# A nanobody against a Kiloniella Xre-like antitoxin protein

The target is an antitoxin Xre-like helix-turn-helix domain-containing protein from Kiloniella, possibly just one domain of it.

Target sequence: MQKLSRCLVVTKAVFRASDNLGLRQEEIARILGLSRMTISRMKKGESLLKEKSKEFELAVLLIQLCHSLDIITGGDDKVSASWIRNPNTTLNEVPLELMYKITGLLCVVNYLNSRRSHL

Starting nanobody (VHH): QVQLVESGGGLVQAGGSLRLSCAASGFIEPILLMAWYRQAPGKEREWVAAIRTSDGYTKYADSVKGRFTISRDNAKNTVYLQMNSLKPEDTAVYYCYVFASDEYWGQGTQVTVSA

Folding the sequences together gives this model.
């Protein structure tokens, strides 16, 4: 029960975060390392992220990324969605391009955590 | 072109006050956060104060809380740092910081507090 509840919560949360960030299904698939078909099935409620999977860990990081942007922007989803698509000189890349790789996703999460740490 | 213009630094005796200003111009994307950092000789740059532009929420480092006040003039896109009850330990180069789609740093302004 508790384990299934966590899988459901994280699966729903990552799609809410993805919507707030303006991510399309193919972009979500690339970030999580899953097929577009799997993403489509998960969005329909036909499957869940598996708690011990790498995809679950990546989903948690994406949720954290969205949460940190929400804090910084004061809840403006349009600004959050724009931010991940604009070049950033400290990251030396467009954040979304980094998010497609596990080390890059972690870099963006850490970057945003440091920017929100004083709010 | 993005510009951050800092002013208000200088030499002041302990217990005195200074007001730093940073005028931000040329931003296309909305400014999300404005802050002040400082760096004393031989030390790492440290955060001093921040203000979130969406709602004006402010936060301060413990070392300056109660003595420094960060504020913002929305009409001029200018952030201020009012520094009261200055101590020799506050001696540093003070940097304006702006976070928007990217992050931006000012050139810094020297604040020197003599005993």
């Amino acid at each position: 029960m508790q384990k299934l509840s966590r899988c459901l919560v994280v699966t729903k949360a990552v799609f809410r975060a993805s919507d707030n960030l303006g991510l399309r299904q193919e972009e979500i698939a690339r970030i999580l390392g899953l097929s577009r078909m799997t993403i489509s099935r998960m969005k329909k409620g036909e499957s869940l992220l598996k708690e011990k999977s790498k995809e679950f860990e990546l989903a948690v990081l994406l949720i954290q990324l969205c949460h940190s942007l929400d804090i910084i922007t004061g809840g403006d989803d349009k600004v959050s969605a724009s931010w991940i698509r604009n070049p950033n000189t400290t990251l030396n890349e467009v954040p979304l391009e980094l998010m497609y790789k596990i080390t890059g996703l972690l870099c963006v999460v850490n970057y945003l955590n440091s920017r929100r740490s004083h709010l | 072109q993005v510009q951050l213009v800092e002013s208000g630094g200088g030499l002041v005796q302990a217990g005195g006050s200074l007001r730093l200003s940073c005028a931000a111009s040329g931003f296309i994307e909305p400014i999300l956060l404005m802050a002040w950092y400082r760096q004393a000789p031989g030390k790492e740059r440290e955060w001093v104060a921040a203000i979130r532009t969406s709602d004006g929420y402010t936060k301060y480092a413990d070392s300056v809380k109660g003595r420094f006040t960060i504020s913002r003039d929305n009409a001029k896109n200018t952030v201020y740092l009012q520094m009261n009850s200055l101590k020799p330990e506050d001696t540093a180069v003070y940097y304006c910081y702006v976070f928007a789609s990217d992050e931006y740093w000012g050139q810094g302004t020297q604040v020197t507090v003599s005993a």

The site on the target includes helical I71, I72, T73, V79, W83, Y111, R115 and H118, the loop from N86 to T90, and terminal L119. Numbering is sequential along each chain, following no antibody scheme. All structures and binding effects here are computed, not measured. Each design mutates the working design, the best nanobody so far, which changes only where stated.

1. The mutation R52->W replaces a CDR2 arginine that hydrogen-bonds to the backbone of target I71. Taken alone, this variant is predicted to bind far less tightly than the starting nanobody. No reliable binding mode emerges. A rigid indole probably cannot reach the backbone as the long, flexible arginine does.

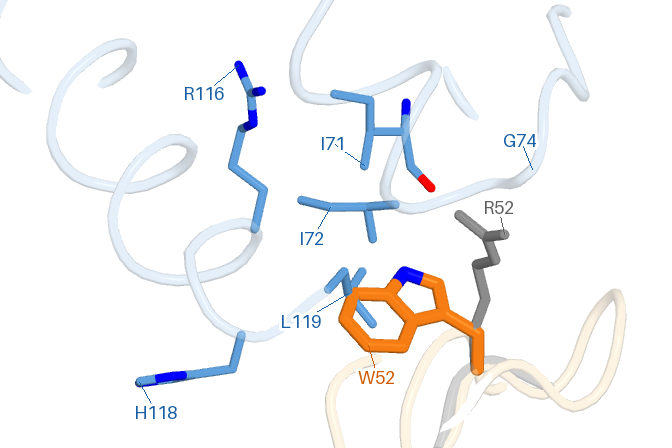
R52->W is overlaid on the earlier pose near target I71, G74 and L119, with the old side chain gray, the new one orange and target residues blue. Dashes in these pictures mark polar contacts in a single prediction; a bond that most other predictions lack is treated as absent in the text.

2. L32->V shortens a CDR1 leucine lying against target I72, T73 and V79, while D102->R replaces a CDR3 aspartate that touches target N88 and hydrogen-bonds to T89. For this variant, the predicted strength of binding shrinks sharply. The model cannot place it with confidence. Lost hydrophobic reach or lost hydrogen-bond acceptors could each be responsible.

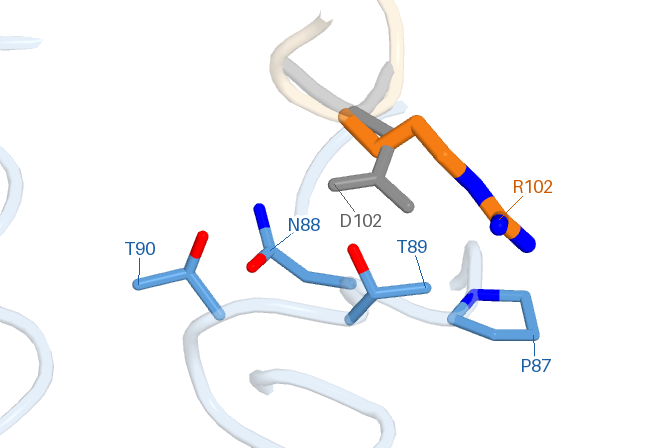
D102->R is overlaid on the earlier pose beside target P87, N88, T89 and T90.

3. In CDR1, P30->R replaces a proline resting on target V79, and L33->M a leucine resting on target L119. Their computed effect on binding is an improvement, and this becomes the working design. R30 only grazes V79, but M33 touches target R115 as well as L119. Binder A50 now meets target H118, and binder K59 hydrogen-bonds to the backbone of target S117. Methionine's flexible reach may seat the target's tail better, though neither mutation is isolated.

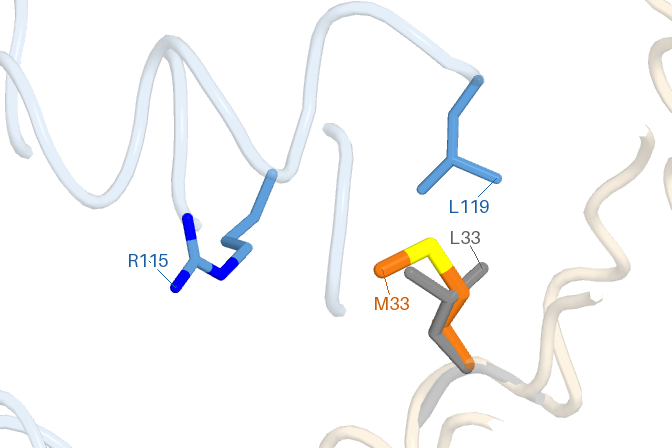
L33->M is shown with target R115 and L119.

4. F99->I replaces the CDR3 ring that nestles among target I72, W83, Y111 and R115, and S101->V a serine whose backbone hydrogen-bonds to W83. The variant is expected to bind far less tightly than the working design. V101 keeps that bond and touches target N86, but I99 loses I72 and W83, and binder M33 leaves R115. Isoleucine may be too short for this pocket, although valine could share the blame.

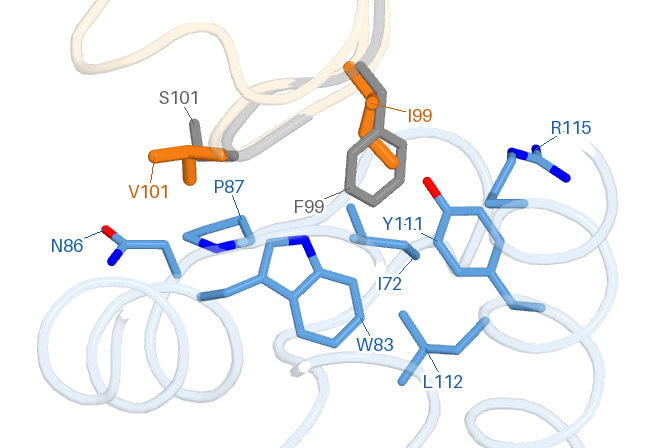
F99->I and S101->V are shown with target I72, W83, N86, Y111 and R115.

5. F99->D puts a carboxylate in place of the same ring, between target I72, W83, Y111 and R115. The predicted strength of binding falls steeply, and no dependable pose is found. Despite the nearby arginine, the pocket seems to need a large nonpolar surface, and burying a charge there would be costly.

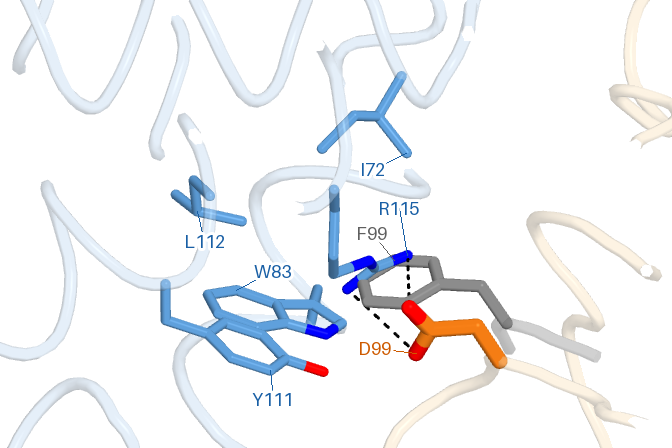
F99->D is shown among target I72, W83, Y111, L112 and R115.

6. Y97->F removes the hydroxyl from a CDR3 tyrosine that hydrogen-bonds to target R115. The modelled effect on binding is about neutral, and the working design keeps tyrosine. F97 lies against R115 instead. Aromatic rings associate well with arginine, which may offset the missing hydrogen bond.

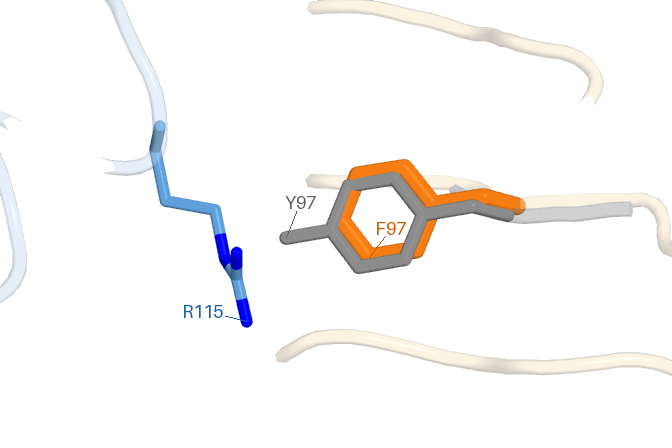
Y97->F is shown beside target R115.

7. Y57->V replaces a CDR2 ring lying on target L119. E103->Q neutralizes a CDR3 glutamate that hydrogen-bonds to target T90 and Y111 and forms a salt bridge with R115. The variant is predicted to bind much less tightly. Q103 keeps the hydrogen bonds without the salt bridge, while V57 makes no lasting contact. Binder M33, A50 and R52 also lose their contacts with target R115, H118 and L119, respectively. This suggests a looser hold on the tail, which either mutation might cause.

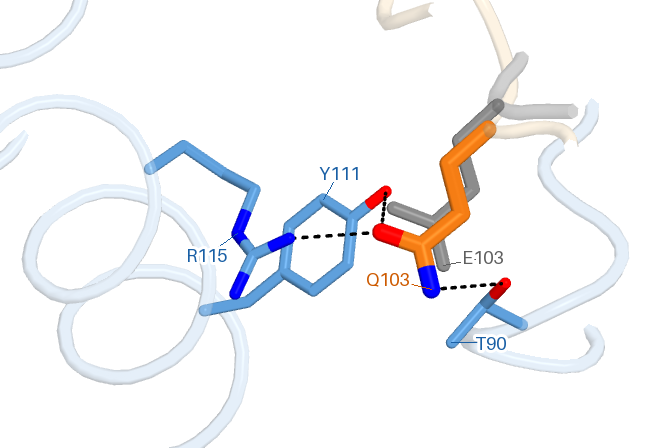
E103->Q is shown with target T90, Y111 and R115.

8. S54->N lengthens a CDR2 serine that brushes target T73 and G74, and F99->Y adds a hydroxyl to the ring among target I72, W83, Y111 and R115. The computed strength of binding drops greatly. Yet N54 hydrogen-bonds to the backbone of T73 and G74, Y99 hydrogen-bonds to W83 and Y111, and binder R30 pairs with target D76. Binder M33 and K59 lose their respective links to target R115 and S117. The contacts give no clear explanation, though new polar bonds may not repay the cost of shedding water.

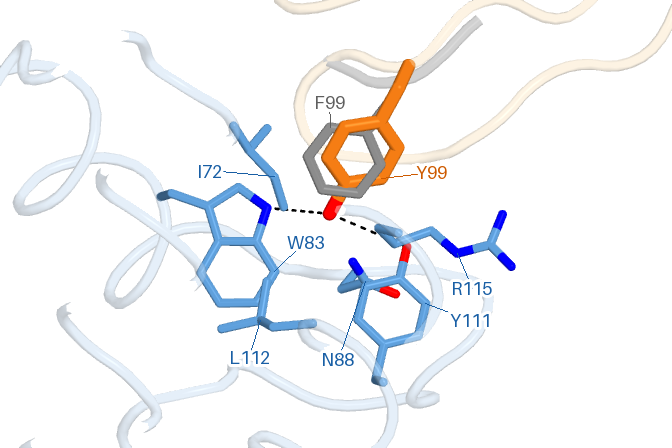
F99->Y is shown among target I72, W83, N88, Y111 and R115.

9. E103->L puts a hydrocarbon in place of the glutamate bonded to target T90, Y111 and R115. The predicted effect on binding is roughly neutral, and the mutation is not kept. L103 rests against R115, and the nanobody takes a different pose. The polar network appears dispensable in that arrangement, though not necessarily in the original one.

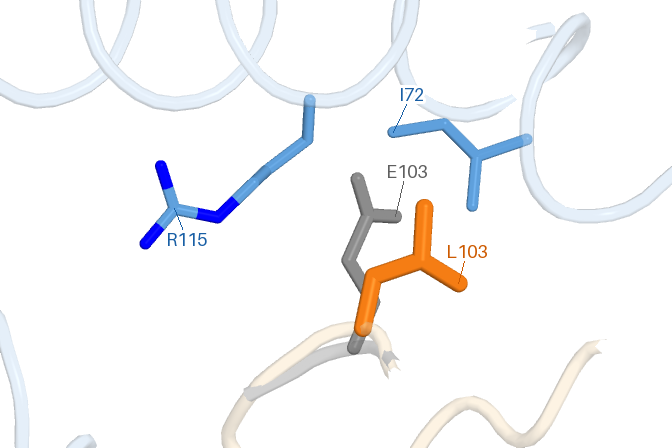
E103->L is shown near target I72 and R115, with the old binder overlaid on the new pose.

10. M33->L restores leucine where methionine touches target R115 and L119, and F99->G removes the ring from the pocket at target I72, W83, Y111 and R115. The variant is expected to bind far more weakly. L33 reaches only L119, G99 merely skims R115, and several CDR2 contacts with the target's tail disappear despite new hydrogen bonds elsewhere. The emptied pocket is a likely cause, but the reversion may contribute.

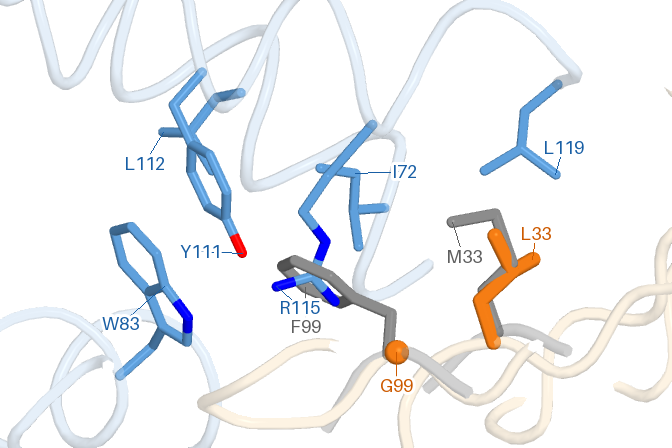
F99->G and M33->L are shown with target I72, W83, Y111, R115 and L119.

11. I51->P replaces a CDR2 isoleucine that has only glancing contact with target L119. The predicted strength of binding shrinks drastically, and the model settles on no trustworthy pose. So slight a contact cannot explain this. Proline lacks a backbone NH and may distort the strand that positions binder R52.

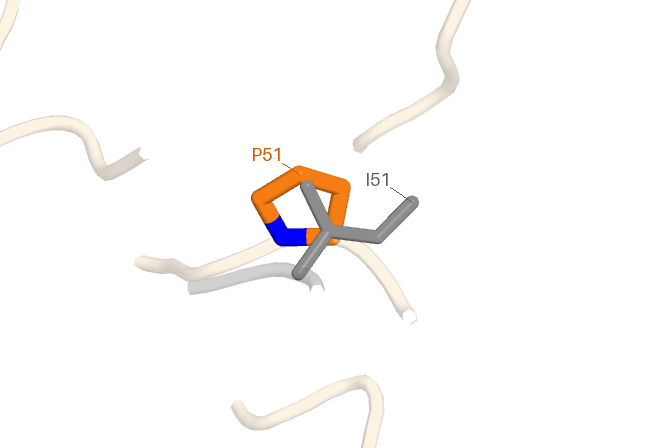
I51->P is overlaid on the earlier pose, with no target residue close enough to draw.

12. F99->H puts a smaller, polar ring among target I72, W83, Y111 and R115, while D102->Y replaces the aspartate that grips target N88 and T89. The computed effect on binding is a large reduction, with no convincing placement on the target. Histidine may be too polar for the pocket, or tyrosine too bulky for the loop.

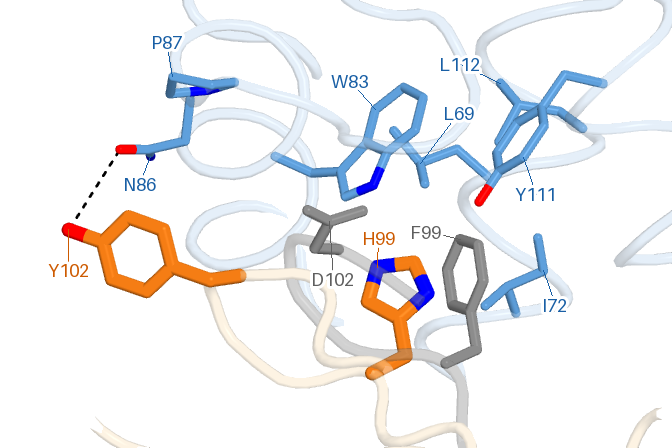
F99->H and D102->Y are shown near target I72, W83, N86, P87 and Y111.

13. Y57->F removes the hydroxyl from the ring on target L119, and E103->N shortens and neutralizes the side chain bonded to target T90, Y111 and R115. The variant is predicted to bind far less tightly. F57 has no persistent contact, N103 only leans on R115, and binder M33 and A50 leave target R115 and H118. Since leucine is tolerated at 103, suspicion falls on losing Y57, as in design 7. However, leucine's altered pose weakens that inference.

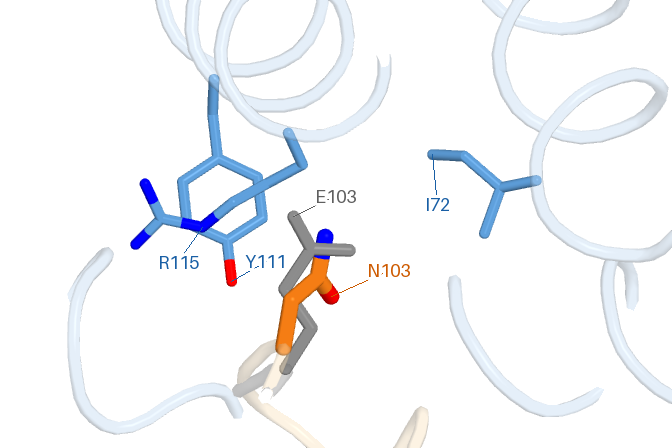
E103->N is shown near target I72, Y111 and R115, with the old binder overlaid on the new pose.

14. M33->Q and A50->Q introduce amides where CDR1 methionine touches target R115 and L119 and CDR2 alanine touches target H118. The modelled strength of binding declines. The nanobody adopts another pose, in which both glutamines hydrogen-bond to the backbone of target T73 and Q33 also meets V79. These bonds apparently do not make up for the nonpolar fit against the tail.

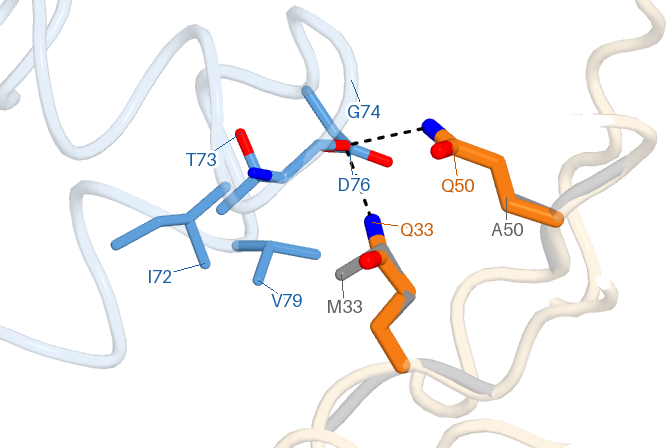
M33->Q and A50->Q are shown near target T73, G74 and V79, with the old binder overlaid on the new pose.

15. S101->Q lengthens the CDR3 serine whose backbone hydrogen-bonds to target W83. The predicted effect on binding is an improvement, and this becomes the working design. The backbone of Q101 bonds to target W83 and N88. Its side chain lies along W83 and N86 and hydrogen-bonds to the backbone of W83, N86 and P87. Glutamine seems to supply both the reach and the polar tip to satisfy exposed peptide groups in this loop.

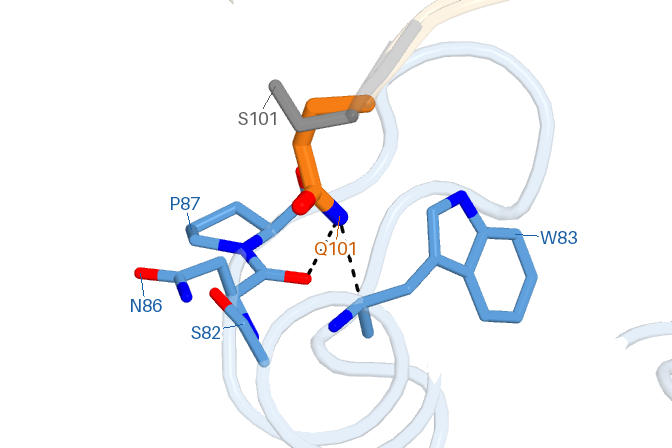
S101->Q is shown with target S82, W83, N86 and P87.

16. K59->W replaces a CDR2 lysine that lies along target H118 and L119 and hydrogen-bonds to the backbone of S117. Taken alone, this variant is expected to bind far less tightly than the working design. The pose shifts, with W59 bonding to the backbone of target T73 and G74 and touching D76. Binder M33 and A50 lose their hold on the tail. The indole probably cannot fit where slender lysine does.

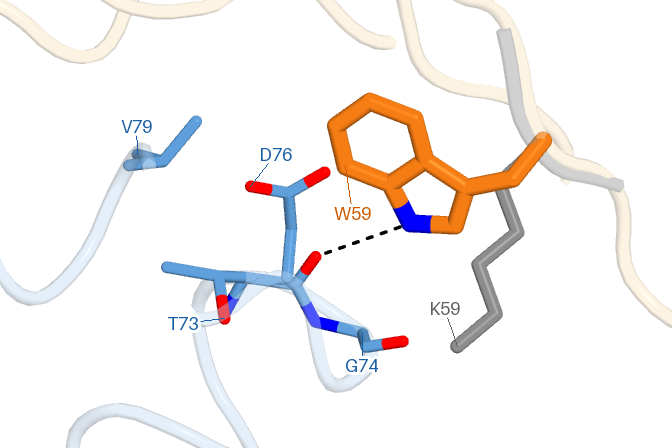
K59->W is shown near target T73, G74, D76 and V79, with the old binder overlaid on the new pose.

17. In CDR3, A100->I enlarges an alanine whose backbone hydrogen-bonds to target W83, and D102->Q replaces the aspartate on target N88 and T89. The computed strength of binding shrinks. I100 loses its bond, and binder F99 parts from W83. Q102 still touches T89 and bonds to its backbone, but loses N88 and the bond to the threonine side chain. Larger residues may push CDR3 out of register, though their separate effects are unknown.

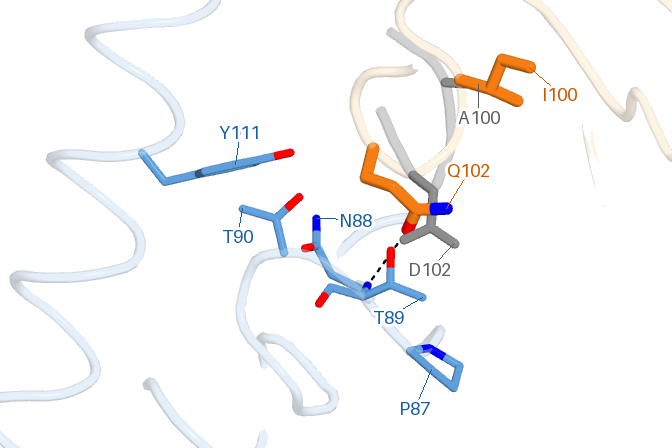
D102->Q and A100->I are shown near target N88, T89, T90 and Y111.

18. E29->S changes a CDR1 glutamate with no stable target contact, and E103->D shortens the glutamate bonded to target T90, Y111 and R115. The predicted effect on binding is about neutral, and neither mutation is kept. S29 stays uninvolved, binder R30 gains a hydrogen bond to target S82, and D103 preserves the hydrogen bonds and salt bridge. A shorter carboxylate seems sufficient here.

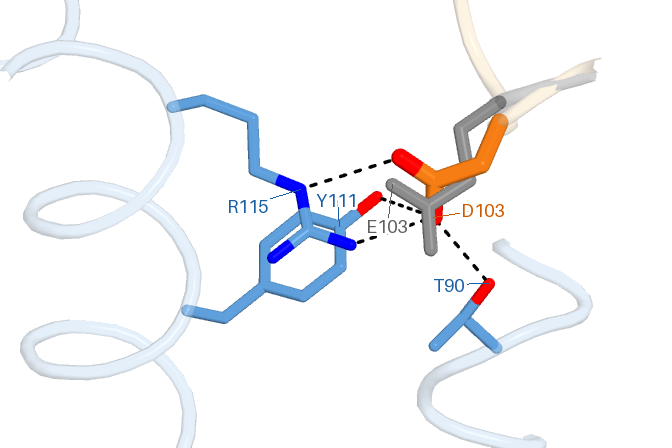
E103->D is shown with target T90, Y111 and R115.

The best overall is design 15, carrying P30->R, L33->M and S101->Q. It has a confidently modelled interface and is predicted to bind far more tightly than the starting nanobody.

Final sequence: QVQLVESGGGLVQAGGSLRLSCAASGFIERILMMAWYRQAPGKEREWVAAIRTSDGYTKYADSVKGRFTISRDNAKNTVYLQMNSLKPEDTAVYYCYVFAQDEYWGQGTQVTVSA

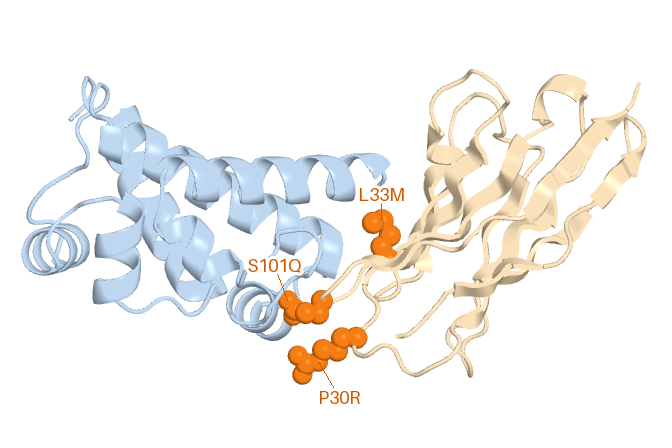
The final complex has the target in pale blue, the binder in pale orange and side chains that differ from the start as orange spheres.

Against this target, the predictions favor a large nonpolar ring at binder position 99, in the pocket of target I72, W83, Y111 and R115. Every design replacing that phenylalanine fares far worse, although only aspartate is tested alone. Next to it, they favor Q101, whose long amide bonds to the target's loop backbone, flanked by compact A100 and D102. Evidence for these two neighbors comes only from paired mutations.

On the other side of the interface, the predictions favor long, flexible hydrogen-bond donors at binder 52 and 59, directed at the backbone of target I71 and S117. They also support keeping binder M33, A50 and Y57 around the target's tail and L32 on its hydrophobic helical patch, again from paired changes. Binder positions facing target R115 allow more freedom: 97 accepts either tyrosine or phenylalanine, and 103 either acid, or leucine in another pose. The changes to avoid are tryptophan at 52 or 59, proline at 51, charge in the pocket, and new hydrogen bonds gained at the expense of the fit against the tail.